# Mutations in a nanobody designed against the GspL periplasmic domain

The starting design was a nanobody (VHH) modelled against a GspL/EpsL periplasmic domain-containing protein from Enterobacteriaceae, with its CDR3 running alongside a target strand. All structures and changes in binding described here were computed, not measured.

Target sequence: YNEAVPLLYHLQTLLLEHPELQLMEANYSQKQKSLTLKMSAKSEANIDRFCELTQSWLPMEKTEKDPVSGVWTVRNSGK

Starting nanobody: QVQLQESGGGLVQAGGSLRLSCTASGRTDSINRVGWFRQAPGKDREFVAAIDWSSGSTDNAGSVKGRFTISRDNAKNTVYLQMNSLKPEDTAVYYCAAIVVLGRQDAKMIMYWGQGTQVTVSS

Predicted complex (target, then binder):
């Protein structure tokens, strides 16, 4: 079965429980085993907390904030 | 490419009931889950309930468990929130949101929001 389905389902659950986070889009590549999120929040601390919450099932890290839009890129930590 | 429209809000006395509707249009064949959220004046938006579009499995926030029921009618592309035993604390703008997943091996997930509908519960 598709490995994206359980991963995205877990992400959906977390995002529903944390409406302070606004997902712009999430992109998953099975070939690269990568998940990239574009998201915004009221504060950087909200993004940091999100990354803490994902550690138990998918290590993720902030990589960049778009200076024009203020949108954070968060992606899995390359494992 | 999914549009959501809430309806069914209004003024109701405490102990009463309302049914909210959220109708999806556009590219609705990729909807994974639909949820209801609410935001009271001066408070952060909070989760109310969600339903898995294909399985019908539901999840409710503890504060509304036993009083609110989420359901769907796939033929009408509509999700309902039945709100019973309403309390003044339930007063808020209620929003629906849809999670759409496109693709299989390379997948894109997008969340779409409705405009909101006001629910006011008087004591």
């Amino acid at each position: 079965y598709n490995e994206a389905v359980p991963l995205l389902y877990h992400l959906q659950t977390l995002l529903l429980e944390h409406p302070e986070l606004q997902l712009m889009e999430a992109n998953y590549s099975q070939k690269q085993k990568s998940l990239t999120l574009k998201m915004s929040a009221k504060s950087e601390a909200n993004i940091d907390r999100f990354c803490e919450l994902t550690q138990s099932w998918l290590p993720m890290e902030k990589t960049e904030k778009d200076p024009v839009s203020g949108v954070w890129t968060v992606r899995n930590s390359g494992k | 490419q999914v549009q959501l429209q809430e309806s069914g809000g209004g003024l109701v006395q405490a102990g009463g009931s309302l049914r909210l509707s959220c109708t999806a249009s556009g590219r609705t064949d990729s909807i994974n889950r639909v949820g209801w959220f609410r935001q009271a004046p001066g408070k952060d938006r909070e989760f109310v309930a969600a339903i898995d579009w294909s399985s019908g499995s539901t999840d409710n926030a503890g504060s509304v468990k036993g009083r609110f029921t989420i359901s769907r009618d796939n033929a009408k592309n509509t999700v309902y929130l039945q709100m019973n035993s309403l309390k003044p604390e339930d007063t808020a703008v209620y929003y629906c949101a849809a999670i759409v997943v496109l693709g299989r091996q390379d997948a894109k997930m997008i969340m779409y929001w409705g405009q909101g509908t006001q629910v006011t519960v008087s004591s």

Residues are numbered sequentially along each chain, not by an antibody scheme. The backbones of nanobody Q105, A107 and M109 formed hydrogen bonds with those of target Q30, Y28 and A26, respectively. Against the target's helical face, nanobody M109 met L8, L11 and Q12, I99 met Q12 and L16, and R33 met Y9, Q12 and T13. Framework residues F37, R45 and F47 together covered target L16 and P19.

Each mutant was made from, and compared with, the best design so far, called the incumbent. All mutations were in the nanobody.

## N32E

N32, in CDR1, only grazed target Q12. With glutamate there, the mutant ranked worse and was set aside. E32 lay against target Y1 and hydrogen-bonded to it, but R33 lost its bond to target T13 and framework D44 its salt bridge to target K42. These losses may have outweighed both the new contact and relief of a like-charge pairing between nanobody D59 and target E17.

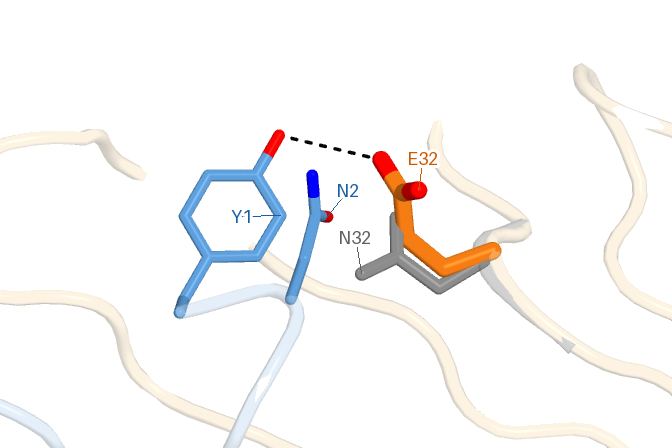
N32E near target Y1 and N2, with the earlier binder laid onto the new pose; close-ups show the old side chain in gray, the new in orange and target residues in blue. The close-ups each come from a single predicted structure, whose polar contacts are dashed; the text goes by what most predictions agree on, which may be fewer bonds.

## D52V

Valine replaced CDR2 residue D52, which had marginal contact with target Y9. The mutation was predicted to impair binding severely, and no reliable pose emerged. So slight an original contact did not explain the loss.

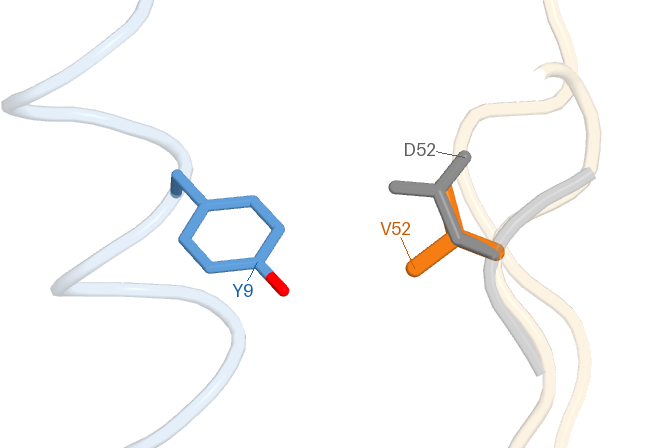
D52V beside target Y9, laid onto the incumbent's pose.

## D52N

The same aspartate beside target Y9 became asparagine, which is similar in shape but uncharged. This mutant ranked far worse and could not be placed with confidence. Preserving size and polarity was evidently not enough, and the starting design remained the incumbent.

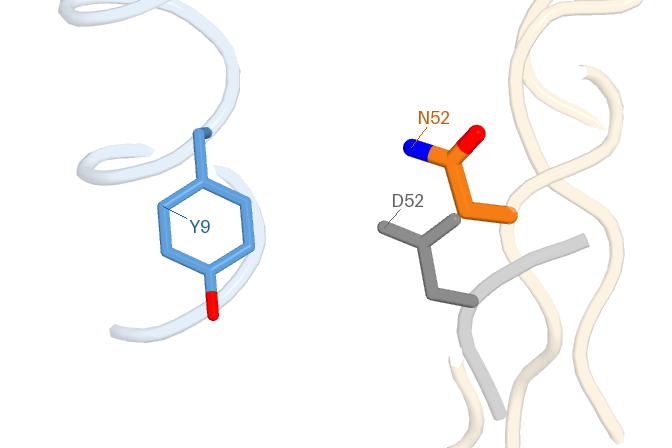
D52N beside target Y9.

## D52S, I99Y and R104Q

Serine replaced D52, near target Y9, alongside two CDR3 mutations. Tyrosine replaced I99, which rested on target Q12 and L16, and glutamine replaced R104, whose backbone hydrogen-bonded to target N2. The modelled interaction got stronger, and all three mutations were carried forward.

Y99 reached target L15 as well as Q12 and L16, whereas S52 and Q104 only brushed target Y9 and A4, respectively. Nanobody R33 gained a hydrogen bond to target Q12, and A50 a contact with target L16. Broader coverage of the helix by the ring plausibly helped, but this mutant did not separate the three contributions.

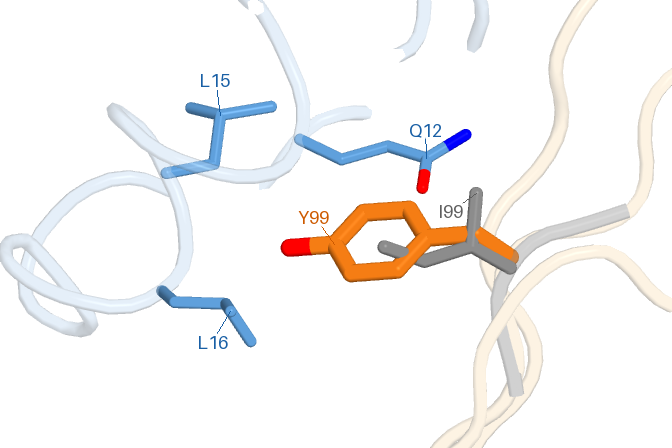
I99Y against target Q12, L15 and L16.

## A107P

Proline replaced A107, the CDR3 residue whose backbone paired with target Y28. The mutant ranked far below the incumbent and gave no dependable pose. Proline lacks an amide hydrogen and restricts the backbone, so it probably disrupted the strand pairing.

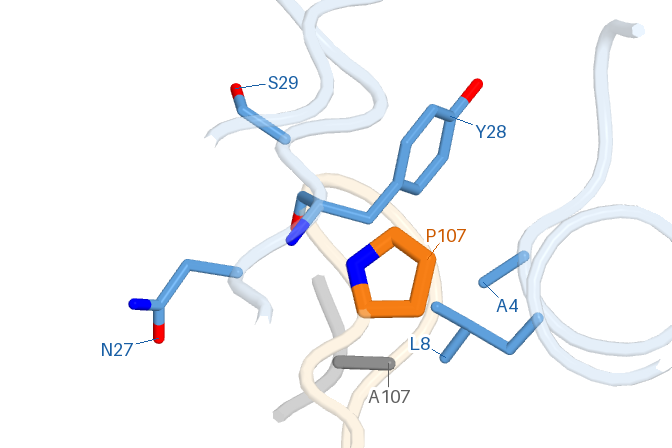
A107P laid onto the incumbent's pose, near target A4, L8 and N27 to S29.

## M109Y

M109, in CDR3, nestled among target L8, L11, Q12 and A26 while pairing with the A26 backbone. Changing it to tyrosine made the modelled interaction much weaker, with no confident placement. A site suited to flexible methionine may have had no room for a rigid ring with a polar tip.

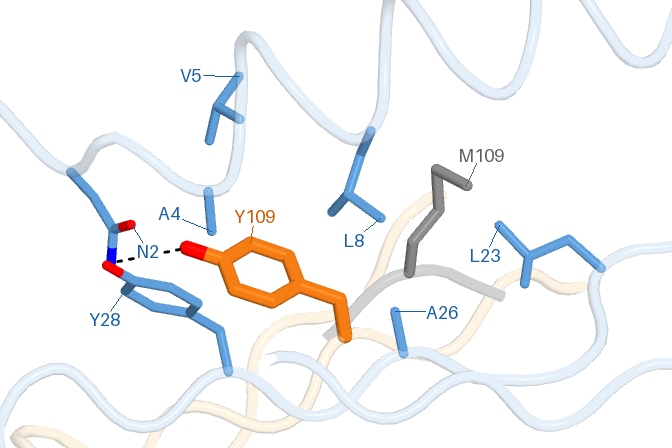
M109Y among target residues including L8, L23, A26 and Y28.

## Q104R, A107P and K108D

This mutant restored arginine at Q104, near target A4, and put proline at A107, opposite target Y28. It also reversed the charge of K108, which formed a salt bridge with target E25. The combination was predicted to impair binding greatly, and its pose was uncertain. Proline alone had been enough for such a loss, although repulsion between D108 and target E25 may have added to it.

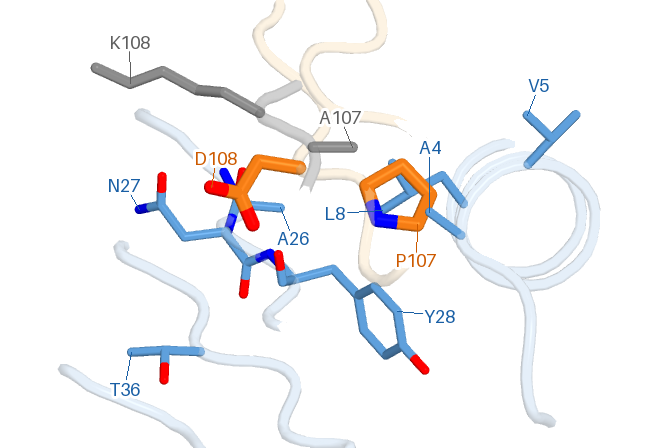
K108D and A107P laid onto the incumbent's pose, near target residues including A26, N27 and Y28.

## Y99M

Methionine replaced Y99, which spanned target Q12, L15 and L16. The mutant ranked far worse, and no trustworthy complex was obtained. A flexible hydrophobic chain apparently could not stand in for the broad, flat ring.

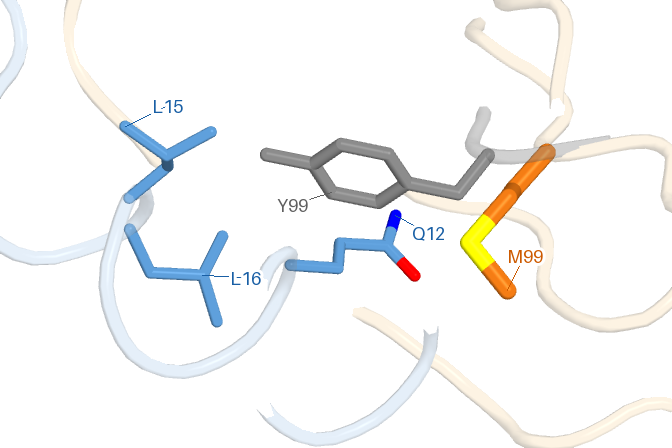
Y99M against target Q12, L15 and L16.

## V101F, A107P and M109E

Phenylalanine replaced CDR3 residue V101, which lightly touched target L8 and Q12. Proline replaced A107, opposite target Y28, and glutamate replaced M109, against target L8 and L11. The modelled interaction weakened sharply, leaving no reliable pose. Burying a charge among leucines would probably be costly, but the proline could have accounted for the result by itself.

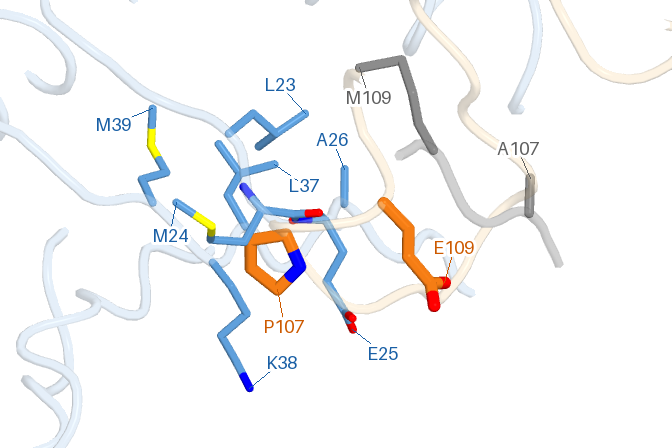
M109E and A107P laid onto the incumbent's pose, with target L23 to A26 and L37 to M39.

## Y99I

Y99, on target Q12, L15 and L16, was returned to isoleucine while S52 and Q104 stayed. The reversion ranked far worse and could not be positioned reliably. The incumbent therefore depended on its tyrosine, probably for the ring's coverage of the helix. The contacts did not explain why isoleucine had supported a pose in the starting design but not here.

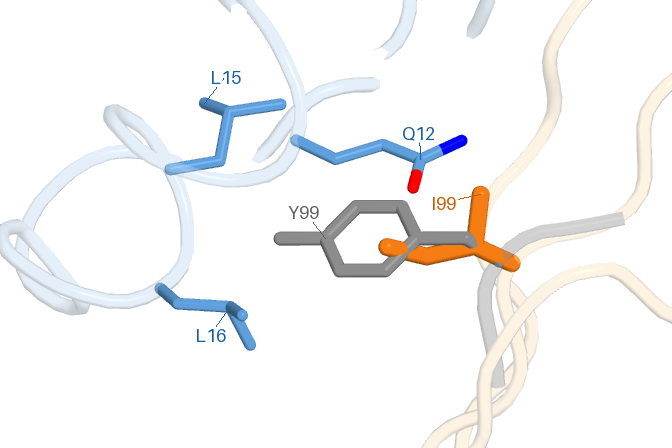
Y99I against target Q12, L15 and L16.

## D106E

D106, in CDR3, hydrogen-bonded to the backbone of target Q30. Lengthening it to glutamate was predicted to improve binding, and this mutant became the incumbent.

E106 kept that bond, added others to target S29 and the backbone of target K31, and lay against S29. The extra methylene probably let the same charged group reach more hydrogen-bond donors where the target strand turns into a loop. The gain came even though nanobody Y99 lost its packing against target L16.

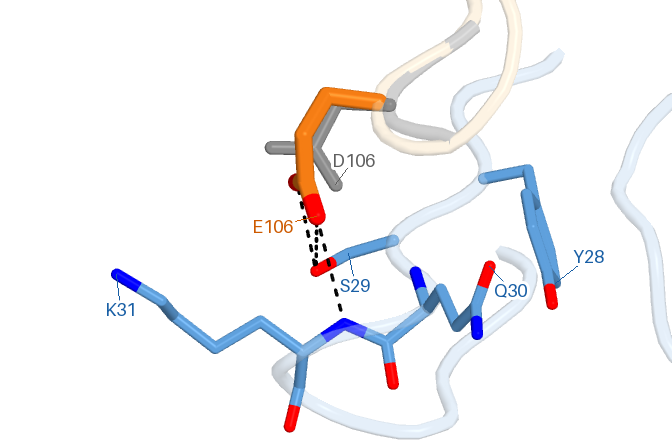
D106E beside target Y28, S29, Q30 and K31.

## Y99I in the E106 background

Isoleucine again replaced Y99, which now rested on target Q12 and L15. The modelled interaction became much weaker. This time a pose was available: I99 retained only target Q12, and nanobody M109 lost its packing against target L8. The ring thus seemed both to reach target L15 and to help seat the rest of CDR3.

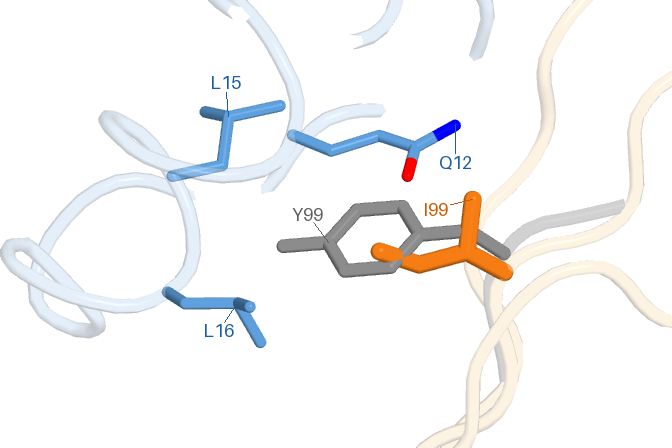
Y99I in the E106 background, with target Q12, L15 and L16.

## N32V, R33L and E106D

Valine replaced N32, by now hydrogen-bonded to target Q12. Leucine replaced R33, which bonded to target Y9 and T13 and lay across Y9, Q12 and L16. E106, which engaged target S29 to K31, reverted to aspartate. The mutant ranked far worse and had no credible pose. Removing the polar CDR1 side chains and undoing the gain at position 106 could each have contributed.

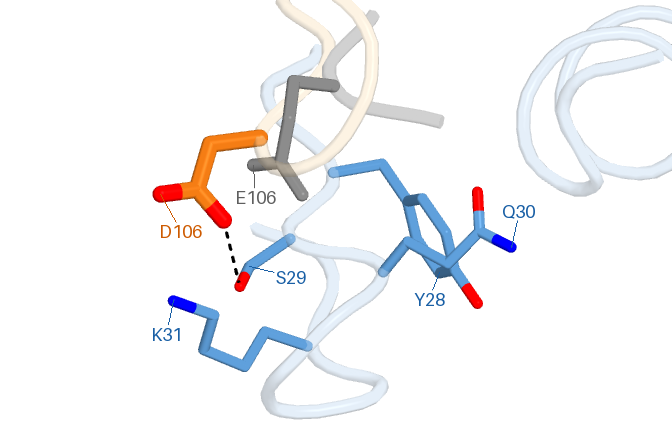
E106D beside target Y28, S29, Q30 and K31.

## Y99E, Q105M and I110V

Glutamate replaced Y99, on target Q12 and L15, and methionine replaced Q105, which paired with and leaned on target Q30. Valine replaced I110, a CDR3 residue scarcely in contact with target M24. Together they were predicted to impair binding severely, and the pose was unresolved. Given the other mutants at position 99, trading the ring for a charge was the likeliest cause, though it was not isolated.

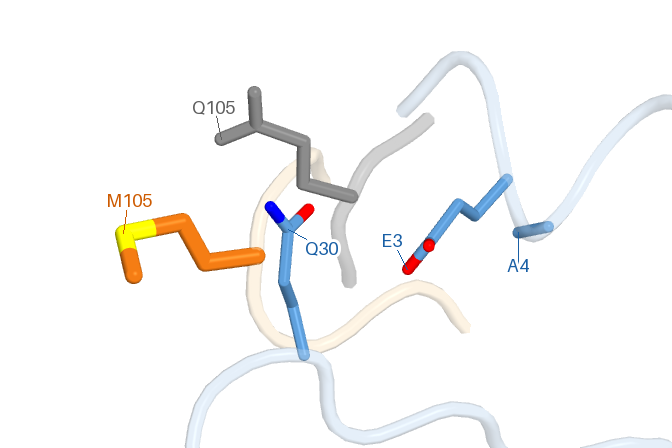
Q105M near target E3, A4 and Q30.

## K108N

In this incumbent, K108 only skimmed target E25, A26 and N27, without its earlier salt bridge. With asparagine in its place, the mutant ranked far worse and was not confidently placed. The sparse contacts did not explain this, although longer-range attraction to target E25 may have mattered.

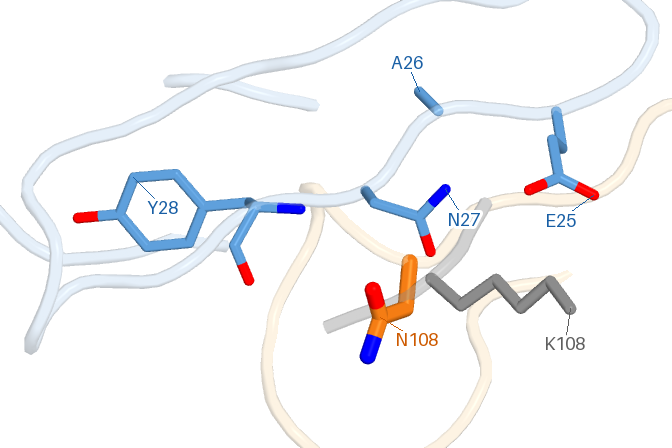
K108N laid onto the incumbent's pose, beside target E25 to Y28.

## R33L

Leucine alone was introduced at R33, which contacted target Y9, Q12, T13 and L16. A much weaker modelled interaction followed, with no dependable pose. Leucine is shorter and forms no side-chain hydrogen bonds, so this site probably needed arginine's reach and polar end. This mutation could also have sufficed for the loss in the earlier triple mutant containing it.

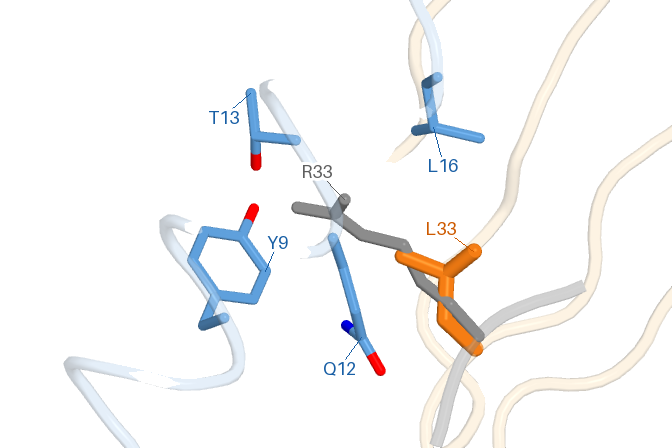
R33L against target Y9, Q12, T13 and L16.

## K108G

Glycine removed the side chain of K108, loosely adjacent to target E25, A26 and N27. The mutation was predicted to impair binding greatly, and no reliable complex resulted. Glycine may have loosened the paired strand, but the similar result with asparagine suggested a shared cause, such as loss of lysine's charge or length.

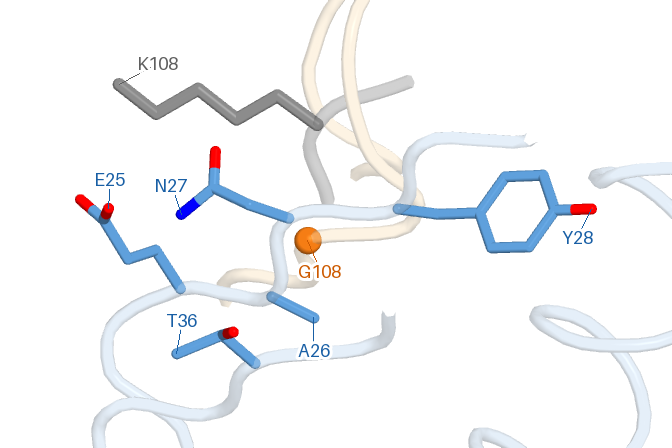
K108G laid onto the incumbent's pose, with target E25 to Y28 and T36.

## Y99F

Phenylalanine replaced Y99, removing the hydroxyl from the ring that lay on target Q12 and L15. The mutant ranked better and became the incumbent. F99 kept both contacts and regained target L16, while nanobody R33 lost its bond to target Y9 and its packing against L16. A wholly nonpolar ring probably settled more easily against the two leucines.

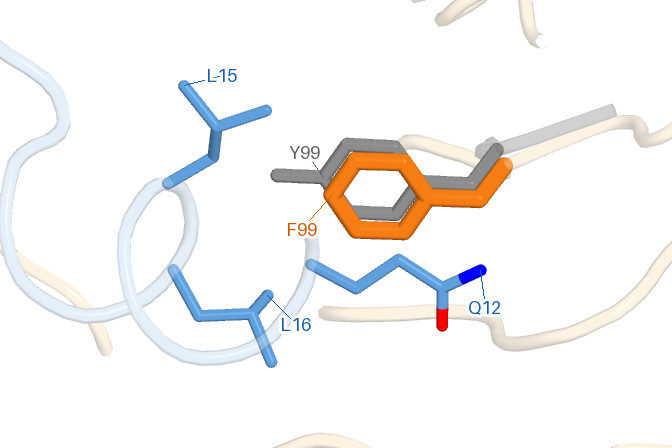
Y99F against target Q12, L15 and L16.

## D52S, I99F, R104Q and D106E combined

The best design overall carried these four mutations. It ranked far better than the starting nanobody, and its interface was predicted with confidence.

Final nanobody: QVQLQESGGGLVQAGGSLRLSCTASGRTDSINRVGWFRQAPGKDREFVAAISWSSGSTDNAGSVKGRFTISRDNAKNTVYLQMNSLKPEDTAVYYCAAFVVLGQQEAKMIMYWGQGTQVTVSS

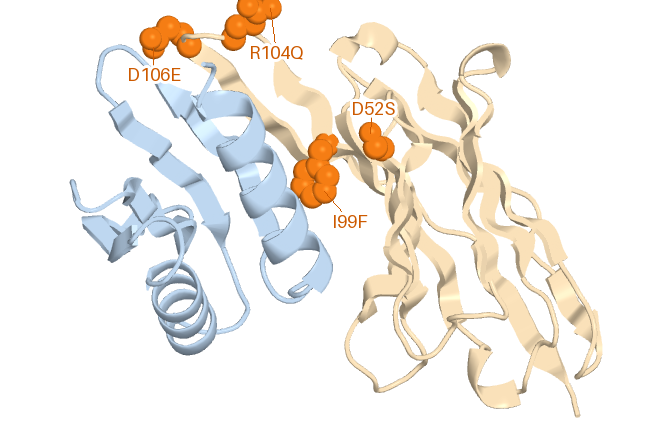
The whole final complex, with the target in pale blue, the nanobody in pale orange and side chains that differ from the start as orange spheres.

The predictions favored a binder that engaged the target's strand and helix together. Along the strand, this meant backbone pairing from nanobody positions 105, 107 and 109 to target Q30, Y28 and A26, with glutamate at 106 long enough to reach target S29 to K31. Lysine was preferred at 108 despite its slight contacts.

On the helix, they favored flexible, hydrophobic methionine at nanobody position 109 against target L8 and L11, and an aromatic ring at 99, preferably phenylalanine, over target Q12, L15 and L16. Arginine at 33 supplied packing and a hydrogen bond to target T13. Nanobody F37, R45, F47 and A50 covered target L16 and P19, although alternatives there were not tested.

The predictions argued against proline at nanobody position 107, tyrosine at 109, isoleucine or methionine at 99, leucine at 33, glutamate at 32, and asparagine or glycine at 108. Light contact did not make a position safe to change: valine and asparagine at 52 were both strongly disfavored, and serine was tested there only alongside other mutations.